The target was an acyl carrier protein from Streptomycetaceae.

Target sequence: MSQQTDLQSASLQESAVLVEVRAQTAKELGIDLDGVADDSVFKQLPGADSVRLLRIVAQIERVYEVEFEDEDIFDIQTPRQLAGLVLAQAGAEG

Starting nanobody (VHH) binder, numbered sequentially along the chain: QVQLQESGGGLVQAGGSLRLSCAASGSGSTIREMGWYRQAPGKQREFVAISLDRRTLYAGSVKGRFTISRDNAKNTVYLQMNSLEPEDTAVYYCNVYLNDIDYWGQGTQVTVSA

The predicted pose of the binder on its target:
């Protein structure tokens, strides 16, 4: 059984999702990827506002083919939290 | 090359309603994100509402009074504004976000008298 591969894949999936979230954030805000850490607070980043946050979330939803509840989006503050939502939905497979 | 044409602005008394429309042309494809911003005299342009895919987002000051809707076949977005207040007085701008570019209309004036 591929449980070790699953653990390595899960770790890679989290890091891959984090990289994607940070990349989409940097692109939307027009800043360098180095300026977006896993635990950066989105609303404290240069240029951030609620619309740009929604755009980032929407792009992540499209990339991973998931749909988050509005309440969950309201509560996220960091790339790590958004990646956690992705992993929860992708892990459920539906 | 998205072109936007707004309509529906005007003068209304407090408590009244207006419906704004904005038609987008020139995109060649389905527009996933359309919305409304506004700019009052002496202030910066501020977010009012957007429709992105199946999701809507409203500024807190208009939530419950304004409703955004769209007709995807016509690439047209609407803003139904109810219970208008003098503080809603502004130039309202249609916005389309496509291919990482924000496109803006010319704006339509909404004036709410006391």
């Amino acid at each position: 059984m591929s449980q070790q591969t699953d653990l390595q894949s899960a770790s890679l999936q989290e890091s891959a999702v984090l990289v994607e979230v940070r990349a989409q954030t940097a692109k939307e805000l027009g800043i360098d990827l180095d300026g977006v850490a896993d635990d950066s607070v989105f609303k404290q980043l240069p240029g951030a506002d609620s619309v740009r946050l929604l755009r980032i979330v929407a792009q992540i939803e499209r990339v991973y083919e998931v749909e988050f509840e509005d309440e969950d989006i309201f509560d996220i503050q960091t790339p790590r939290q958004l990646a956690g939502l992705v992993l929860a939905q992708a892990g459920a497979e539906g | 090359q998205v072109q936007l044409q707004e309509s529906g602005g005007g003068l209304v008394q407090a408590g009244g309603s207006l419906r704004l429309s904005c038609a987008a042309s020139g995109s060649g494809s389905t527009i996933r994100e359309m919305g409304w911003y506004r700019q009052a005299p002496g202030k910066q342009r501020e977010f009012v509402a957007i429709s992105l895919d199946r999701r809507t987002l409203y500024a807190g000051s208009v939530k419950g009074r304004f409703t955004i809707s769209r007709d995807n076949a016509k690439n047209t977005v609407y803003l139904q504004m109810n219970s208008l207040e003098p503080e809603d007085t502004a130039v309202y701008y249609c916005n389309v976000y496509l291919n990482d570019i924000d496109y803006w209309g010319q704006g339509t004036q909404v004036t709410v008298s006391a």

All structures and binding effects described here were inferred by computation, and none was observed experimentally.

## Step 1

The binder mutations Asp53→Ser (CDR2), Asn95→Gly and Asp102→Lys (both CDR3) came out far behind the starting design in the prediction. Asp102 had formed a salt bridge with target Arg55, while Asp53 and Asn95 had only grazed target Arg62 and Arg55, respectively. The variant could not be placed reliably on the target. Removing negative charge near these arginines and adding a lysine may have been unfavorable, but the effects were not separable. The starting design remained the current lead.

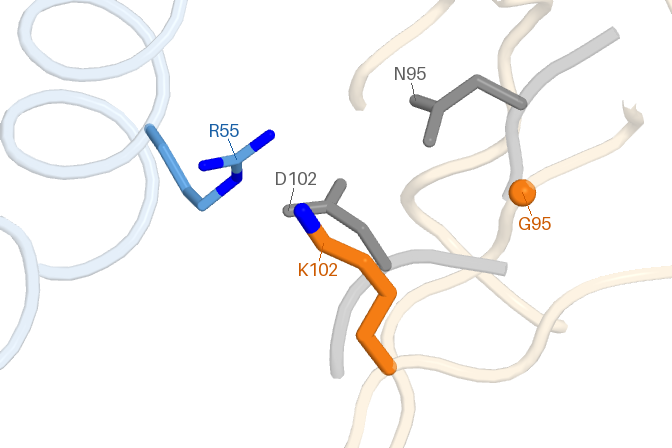
Asp102→Lys and Asn95→Gly near target Arg55, with old side chains in gray, new ones in orange and target residues in blue. Dashes in these pictures mark polar contacts in a single prediction; the text counts only contacts that most of the models share.

## Step 2

Leu52→Phe, in CDR2, was predicted to bind worse than the current lead. The leucine had rested against the helical target residues Leu54, Arg55 and Ala58. Phenylalanine kept Leu54 and Ala58 but lost Arg55, suggesting that a flat ring fitted this surface less well than a branched aliphatic side chain.

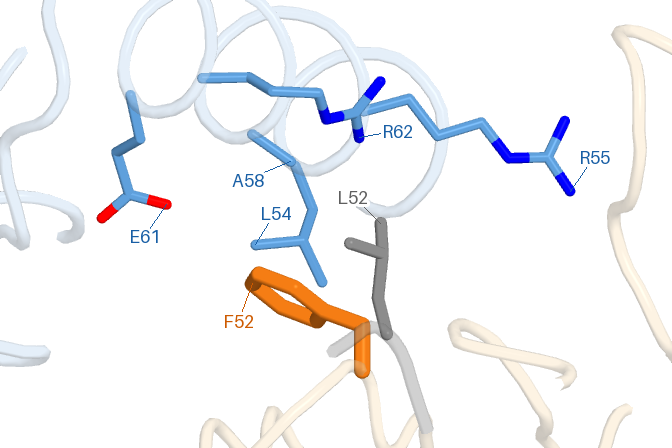
Leu52→Phe with target Leu54, Arg55, Ala58, Glu61 and Arg62.

## Step 3

With Arg32→Lys in CDR1 and Asp53→Glu in CDR2, the binder was much less likely to bind, by the model. Both original residues had made only marginal contact with target Arg62, and the variant had no dependable binding position. Each mutation preserved charge, and the contacts did not explain so large a setback.

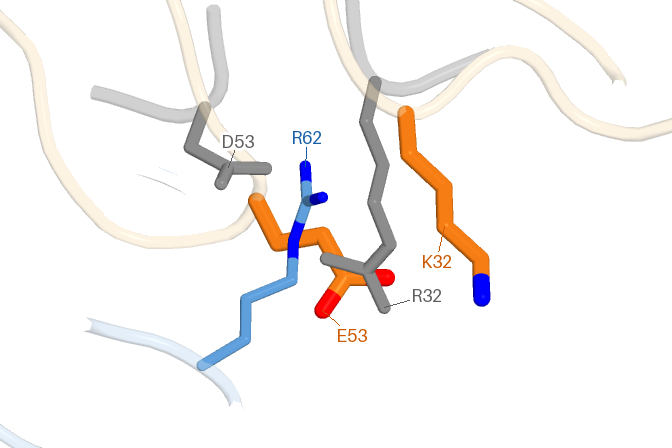
Arg32→Lys and Asp53→Glu beside target Arg62.

## Step 4

The CDR2 pair Asp53→Ser and Arg55→Ile came out behind in the prediction. Binder Arg55 had lain against target Leu54 and Ile73, formed salt bridges with Glu61 and Asp70, and hydrogen-bonded to the backbone of Phe68. Isoleucine retained only the hydrophobic contacts, and Ser53 made no lasting contact. Leaving the target's acidic groups without this polar partner was a plausible cause.

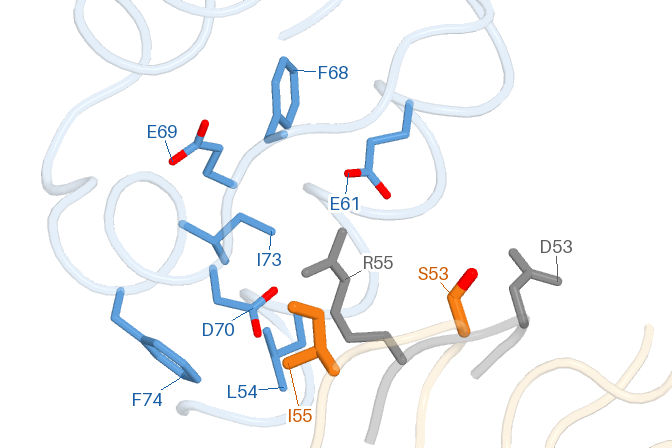
Arg55→Ile and Asp53→Ser, with target residues including Leu54, Glu61, Phe68, Asp70 and Ile73.

## Step 5

Tyr97→Thr, in CDR3, came out about level in the prediction, and the current lead was kept. The tyrosine had hydrogen-bonded to target Glu28 and leaned on target Arg55, whereas the shorter threonine only brushed Arg55. These tyrosine contacts therefore seemed dispensable in this design.

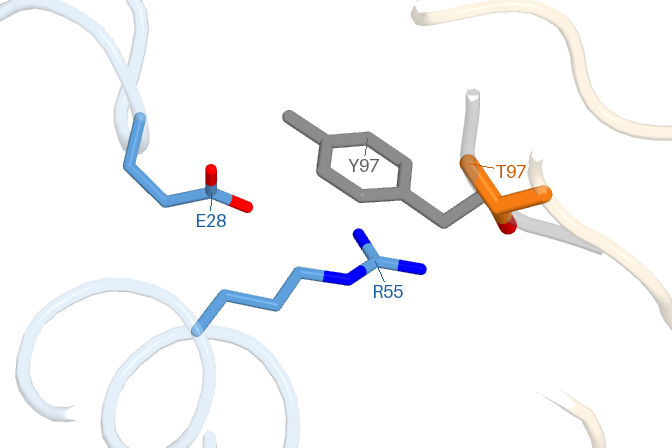
Tyr97→Thr with target Glu28 and Arg55.

## Step 6

The CDR2 mutation Arg54→His left the binder less likely to bind, by the model. The arginine had scarcely reached target Glu67, in a loop. Histidine hydrogen-bonded to target Glu61 and lay against Arg62, but the whole binder shifted. Its framework residue Phe47 moved from target Val51 to Leu54 and Phe74, and binder Arg55 gained contact with Glu67. Binder Leu52 lost target Arg55 and Ala58. The disturbed packing may have outweighed the new interactions.

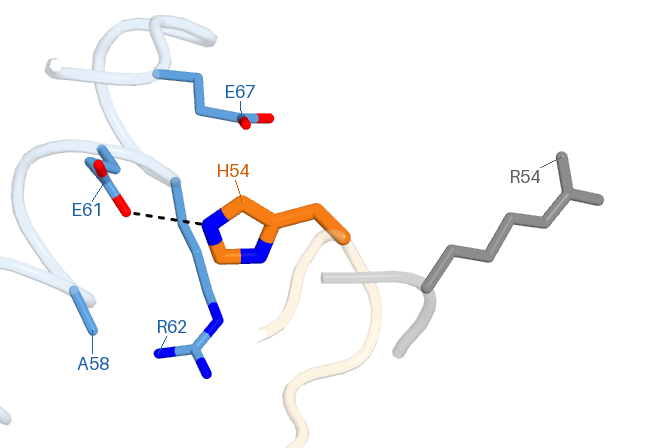
Arg54→His, with the old binder laid onto the new pose, near target Ala58, Glu61, Arg62 and Glu67.

## Step 7

Together, Leu52→Phe and Arg55→Tyr were predicted to bind worse. This time Phe52 kept the leucine's contacts with target Leu54, Arg55 and Ala58. Tyr55 sat against target Leu54, Glu61 and Ile73 and hydrogen-bonded to Glu61, but gave up the arginine's salt bridges and its bond to the Phe68 backbone. Nothing replaced the link to target Asp70, which may have mattered. However, Phe52 had already fallen behind alone, so the tyrosine's share was unclear.

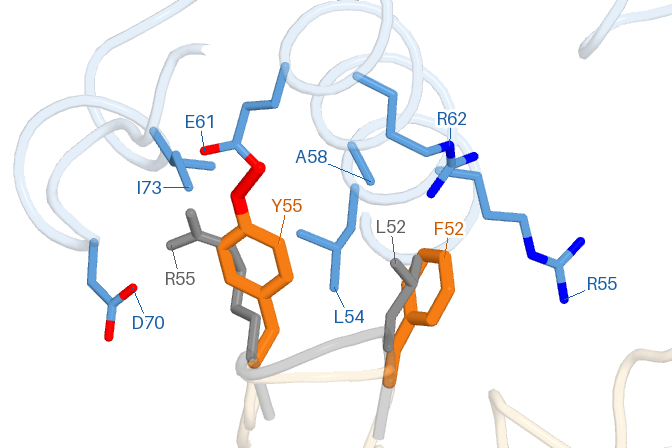
Arg55→Tyr and Leu52→Phe, with target residues including Leu54, Arg55, Ala58, Glu61, Asp70 and Ile73.

## Step 8

The prediction put the combination of Glu33→Met (CDR1), Leu52→Trp and Arg55→Lys far behind the current lead. No credible arrangement of the complex emerged. Methionine could not reproduce the salt bridge from Glu33 to target Arg55, and tryptophan put a bulky ring where leucine had met the helix. Lysine retained the charge of binder Arg55 but offered fewer hydrogen-bonding options. Any of these could have contributed.

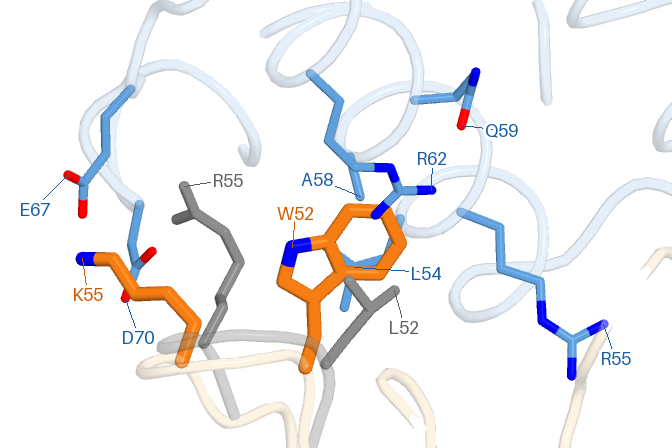
Arg55→Lys and Leu52→Trp, laid onto the earlier design's pose, with target residues including Leu54, Arg55, Ala58 and Asp70.

## Step 9

A variant carrying Leu52→Ile, Asp53→Trp and Tyr97→Ser was less likely to bind, by the model. Ile52 held target Leu54 and Arg55 but not Ala58, while Trp53 covered Ala58 and Arg62. Ser97 exchanged the tyrosine's packing and Glu28 bond for a hydrogen bond to target Arg55. The tryptophan's added contact brought no net gain, and no single mutation could be blamed.

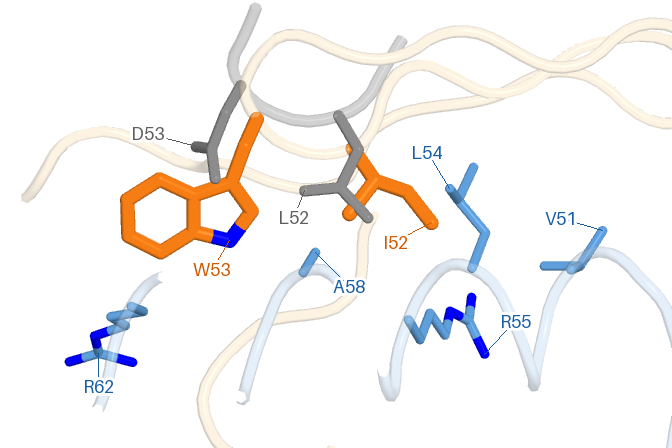
Leu52→Ile and Asp53→Trp with target Val51, Leu54, Arg55, Ala58 and Arg62.

## Step 10

On its own, Asn95→Trp was predicted to bind far worse. The asparagine, at the base of CDR3, had made only glancing contact with target Arg55, and with tryptophan the binder's placement became uncertain. The large ring may have crowded the interface or distorted the loop.

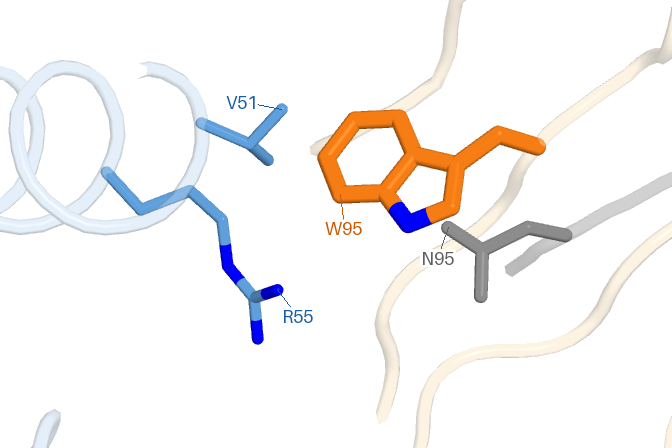
Asn95→Trp near target Val51 and Arg55.

## Step 11

Ile50→Leu and Asp53→Trp, both in CDR2, came out behind in the prediction. Ile50 had lightly touched target Val51 and Leu54, whereas Leu50 settled against Val51. Trp53 lay on target Arg62, which the aspartate had just reached. The closer contacts did not account for the outcome, although losing an acid near that arginine may have played a part.

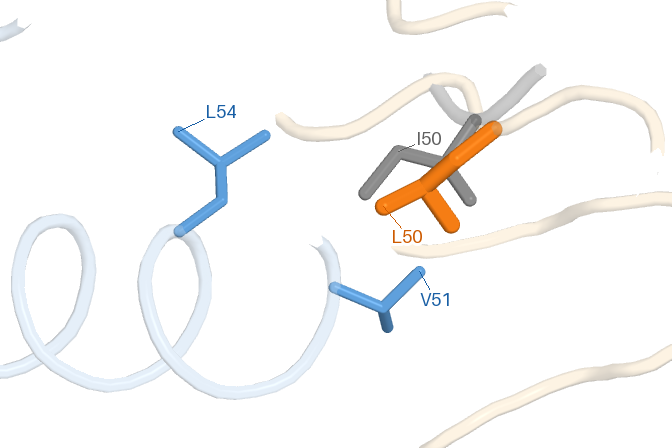
Ile50→Leu with target Val51 and Leu54.

## Step 12

By the model, Arg55→Ala with Tyr97→Lys was far less likely to bind. The variant had no well-defined position on the target. Alanine was too short to replace the arginine's packing and could not form its polar bonds with target Glu61, Phe68 and Asp70. Lysine brought positive charge to where tyrosine had met target Arg55, so repulsion may have added to the loss.

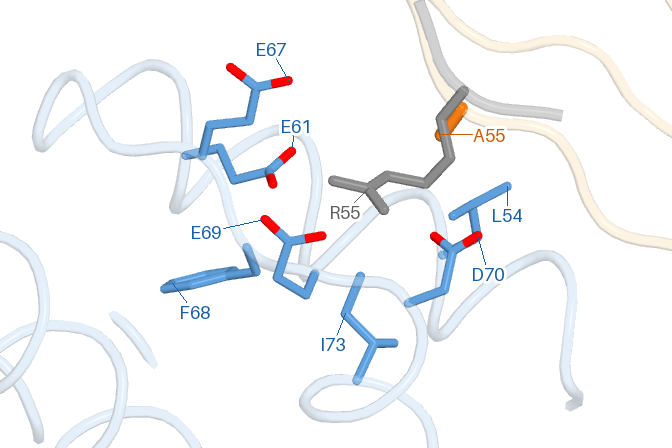
Arg55→Ala, with target residues including Leu54, Glu61, Phe68, Asp70 and Ile73.

## Step 13

Arg32→His and Leu52→Ile together came out ahead in the prediction, and this variant became the current lead. His32 rested against target Arg62, which the arginine had only skimmed. Ile52 retained target Leu54 and Arg55 and released Ala58. A largely neutral histidine plausibly made a better neighbor for Arg62 than a positive side chain did. Neither mutation was tested alone, however, and Ile52 had also appeared in the variant that fell behind in step 9.

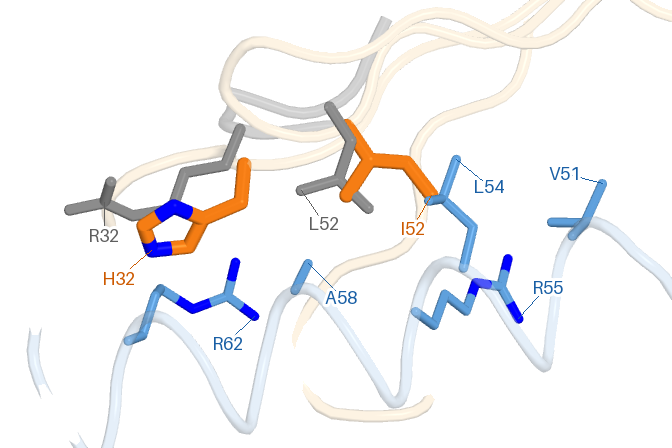
Leu52→Ile and Arg32→His with target Val51, Leu54, Arg55, Ala58 and Arg62.

## Step 14

Arg55→His was predicted to bind better and was carried forward into the current lead. Like the arginine, histidine contacted target Leu54 and Ile73. It also lay against Glu61 and replaced the salt bridges to Glu61 and Asp70 with hydrogen bonds. The bond to the Phe68 backbone disappeared, as did the salt bridge between binder Asp102 and target Arg55. The site thus appeared not to require a full positive charge, provided that a well-fitting side chain combined packing with bonds to both acids.

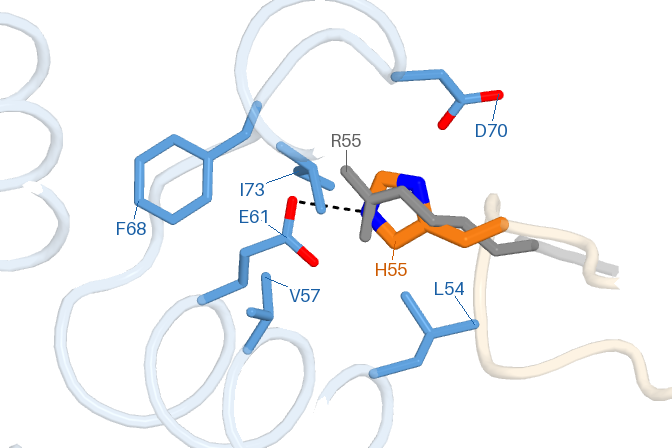
Arg55→His with target Leu54, Val57, Glu61, Phe68, Asp70 and Ile73.

## Step 15

Introducing Asp53→Tyr, His55→Asn and Asp100→Gln (CDR3) made the binder less likely to bind, by the model. In the current lead, Asp53 had come to form a salt bridge with target Arg62. Tyrosine merely rested on that arginine, and binder His32 lost contact with it. Asn55 kept target Leu54 and the hydrogen bond to Glu61 but no longer reached Asp70 or Ile73. Gln100 gave up the aspartate's salt bridge with target Lys27. These losses fitted the outcome but could not be weighed individually.

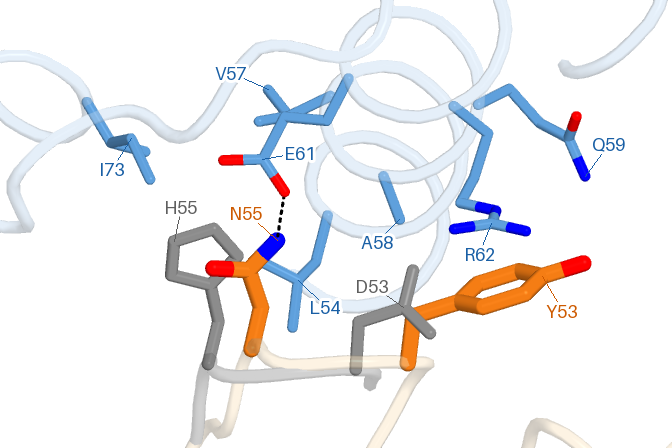
His55→Asn and Asp53→Tyr, with target residues including Leu54, Glu61, Arg62 and Ile73.

## Step 16

Tyr97→Ile came out behind the current lead in the prediction. The tyrosine, by now without its Glu28 bond, had still lain against target Arg55, which isoleucine hardly reached. Threonine had lost similar contact at no evident cost in step 5, so lost packing was an incomplete explanation. The position may have preferred some polarity, or mattered more in this design.

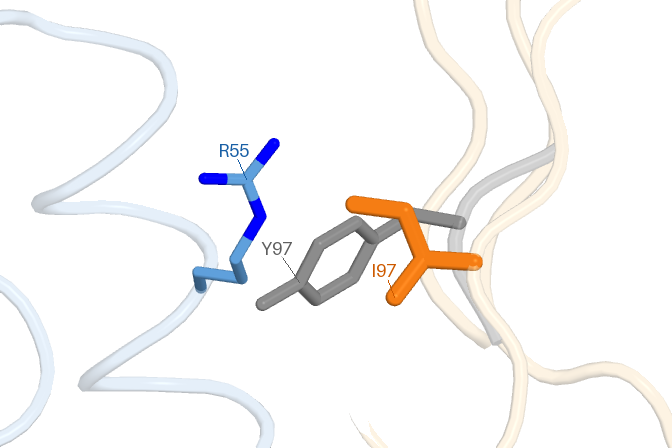
Tyr97→Ile beside target Arg55.

## Step 17

With Thr30→Ile (CDR1), Arg54→His and Asp100→Ser, the binder was predicted to bind better, and all three mutations were retained. Neither residue at position 30 made persistent contact with the target, and Ser100 lost the salt bridge with target Lys27. In the current lead, binder Arg54 had formed a salt bridge with target Glu67 and a hydrogen bond to the Phe68 backbone. His54 lost the salt bridge, but stayed against Glu67, kept the backbone bond and added a hydrogen bond to Glu61. That bond may have helped, although the same mutation had fallen behind in step 6. The different outcome could have reflected the intervening changes or the accompanying mutations.

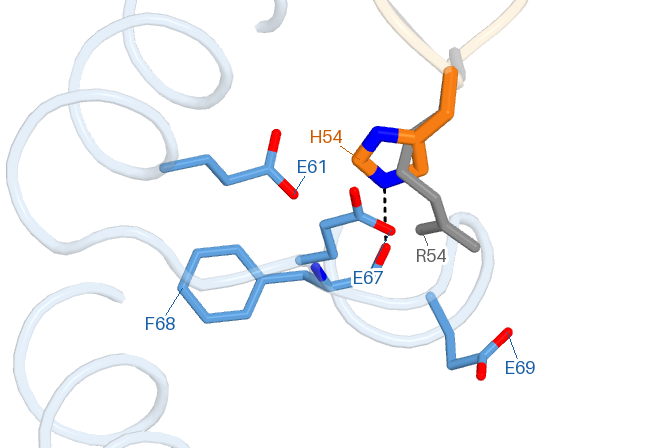
Arg54→His with target Glu61, Glu67, Phe68 and Glu69.

## Final design and target preferences

The best design overall carried Thr30→Ile, Arg32→His, Leu52→Ile, Arg54→His, Arg55→His and Asp100→Ser. It was predicted to bind far better than the starting nanobody, and its interface was modelled with confidence.

Final sequence: QVQLQESGGGLVQAGGSLRLSCAASGSGSIIHEMGWYRQAPGKQREFVAISIDHHTLYAGSVKGRFTISRDNAKNTVYLQMNSLEPEDTAVYYCNVYLNSIDYWGQGTQVTVSA

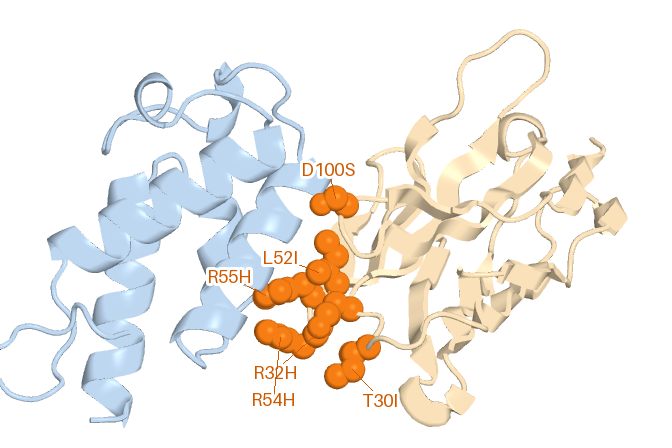
The final complex, with the target in pale blue, the binder in pale orange and side chains that differ from the start as orange spheres.

The predictions favored an interface centered on CDR2, with hydrophobic side chains along the target's helical surface. Binder Phe47, Ile50 and Leu57 covered target Val51, with Leu57 also meeting Ser50, while Ile52 lay against target Leu54 and Arg55. Position 52 did best with a branched aliphatic residue, and every variant with an aromatic ring there fell behind.

At binder position 55, the predictions favored a side chain that both packed against target Leu54 and Ile73 and bonded to Glu61 and Asp70. Histidine did this best, giving the only gain traced to a single mutation, and arginine came next. Variants with Ile, Tyr, Lys, Ala or Asn there fell behind, though all carried other changes. Histidine at neighboring position 54 engaged target Glu61 and the Glu67–Phe68 loop, but was favored only in the later combination.

Around the target's arginines, the favored pattern was an acid plus a ring: binder Glu33 and Tyr97 at Arg55, and Asp53 and His32 at Arg62. The Tyr97 ring was replaceable by threonine in the starting design, and the CDR3 salt bridges from Asp100 and Asp102 were lost in steps that improved the prediction. The predictions argued against tryptophan at binder position 95 and, less directly because the mutations were combined, against replacing Glu33 or Asp53 or placing lysine near target Arg55.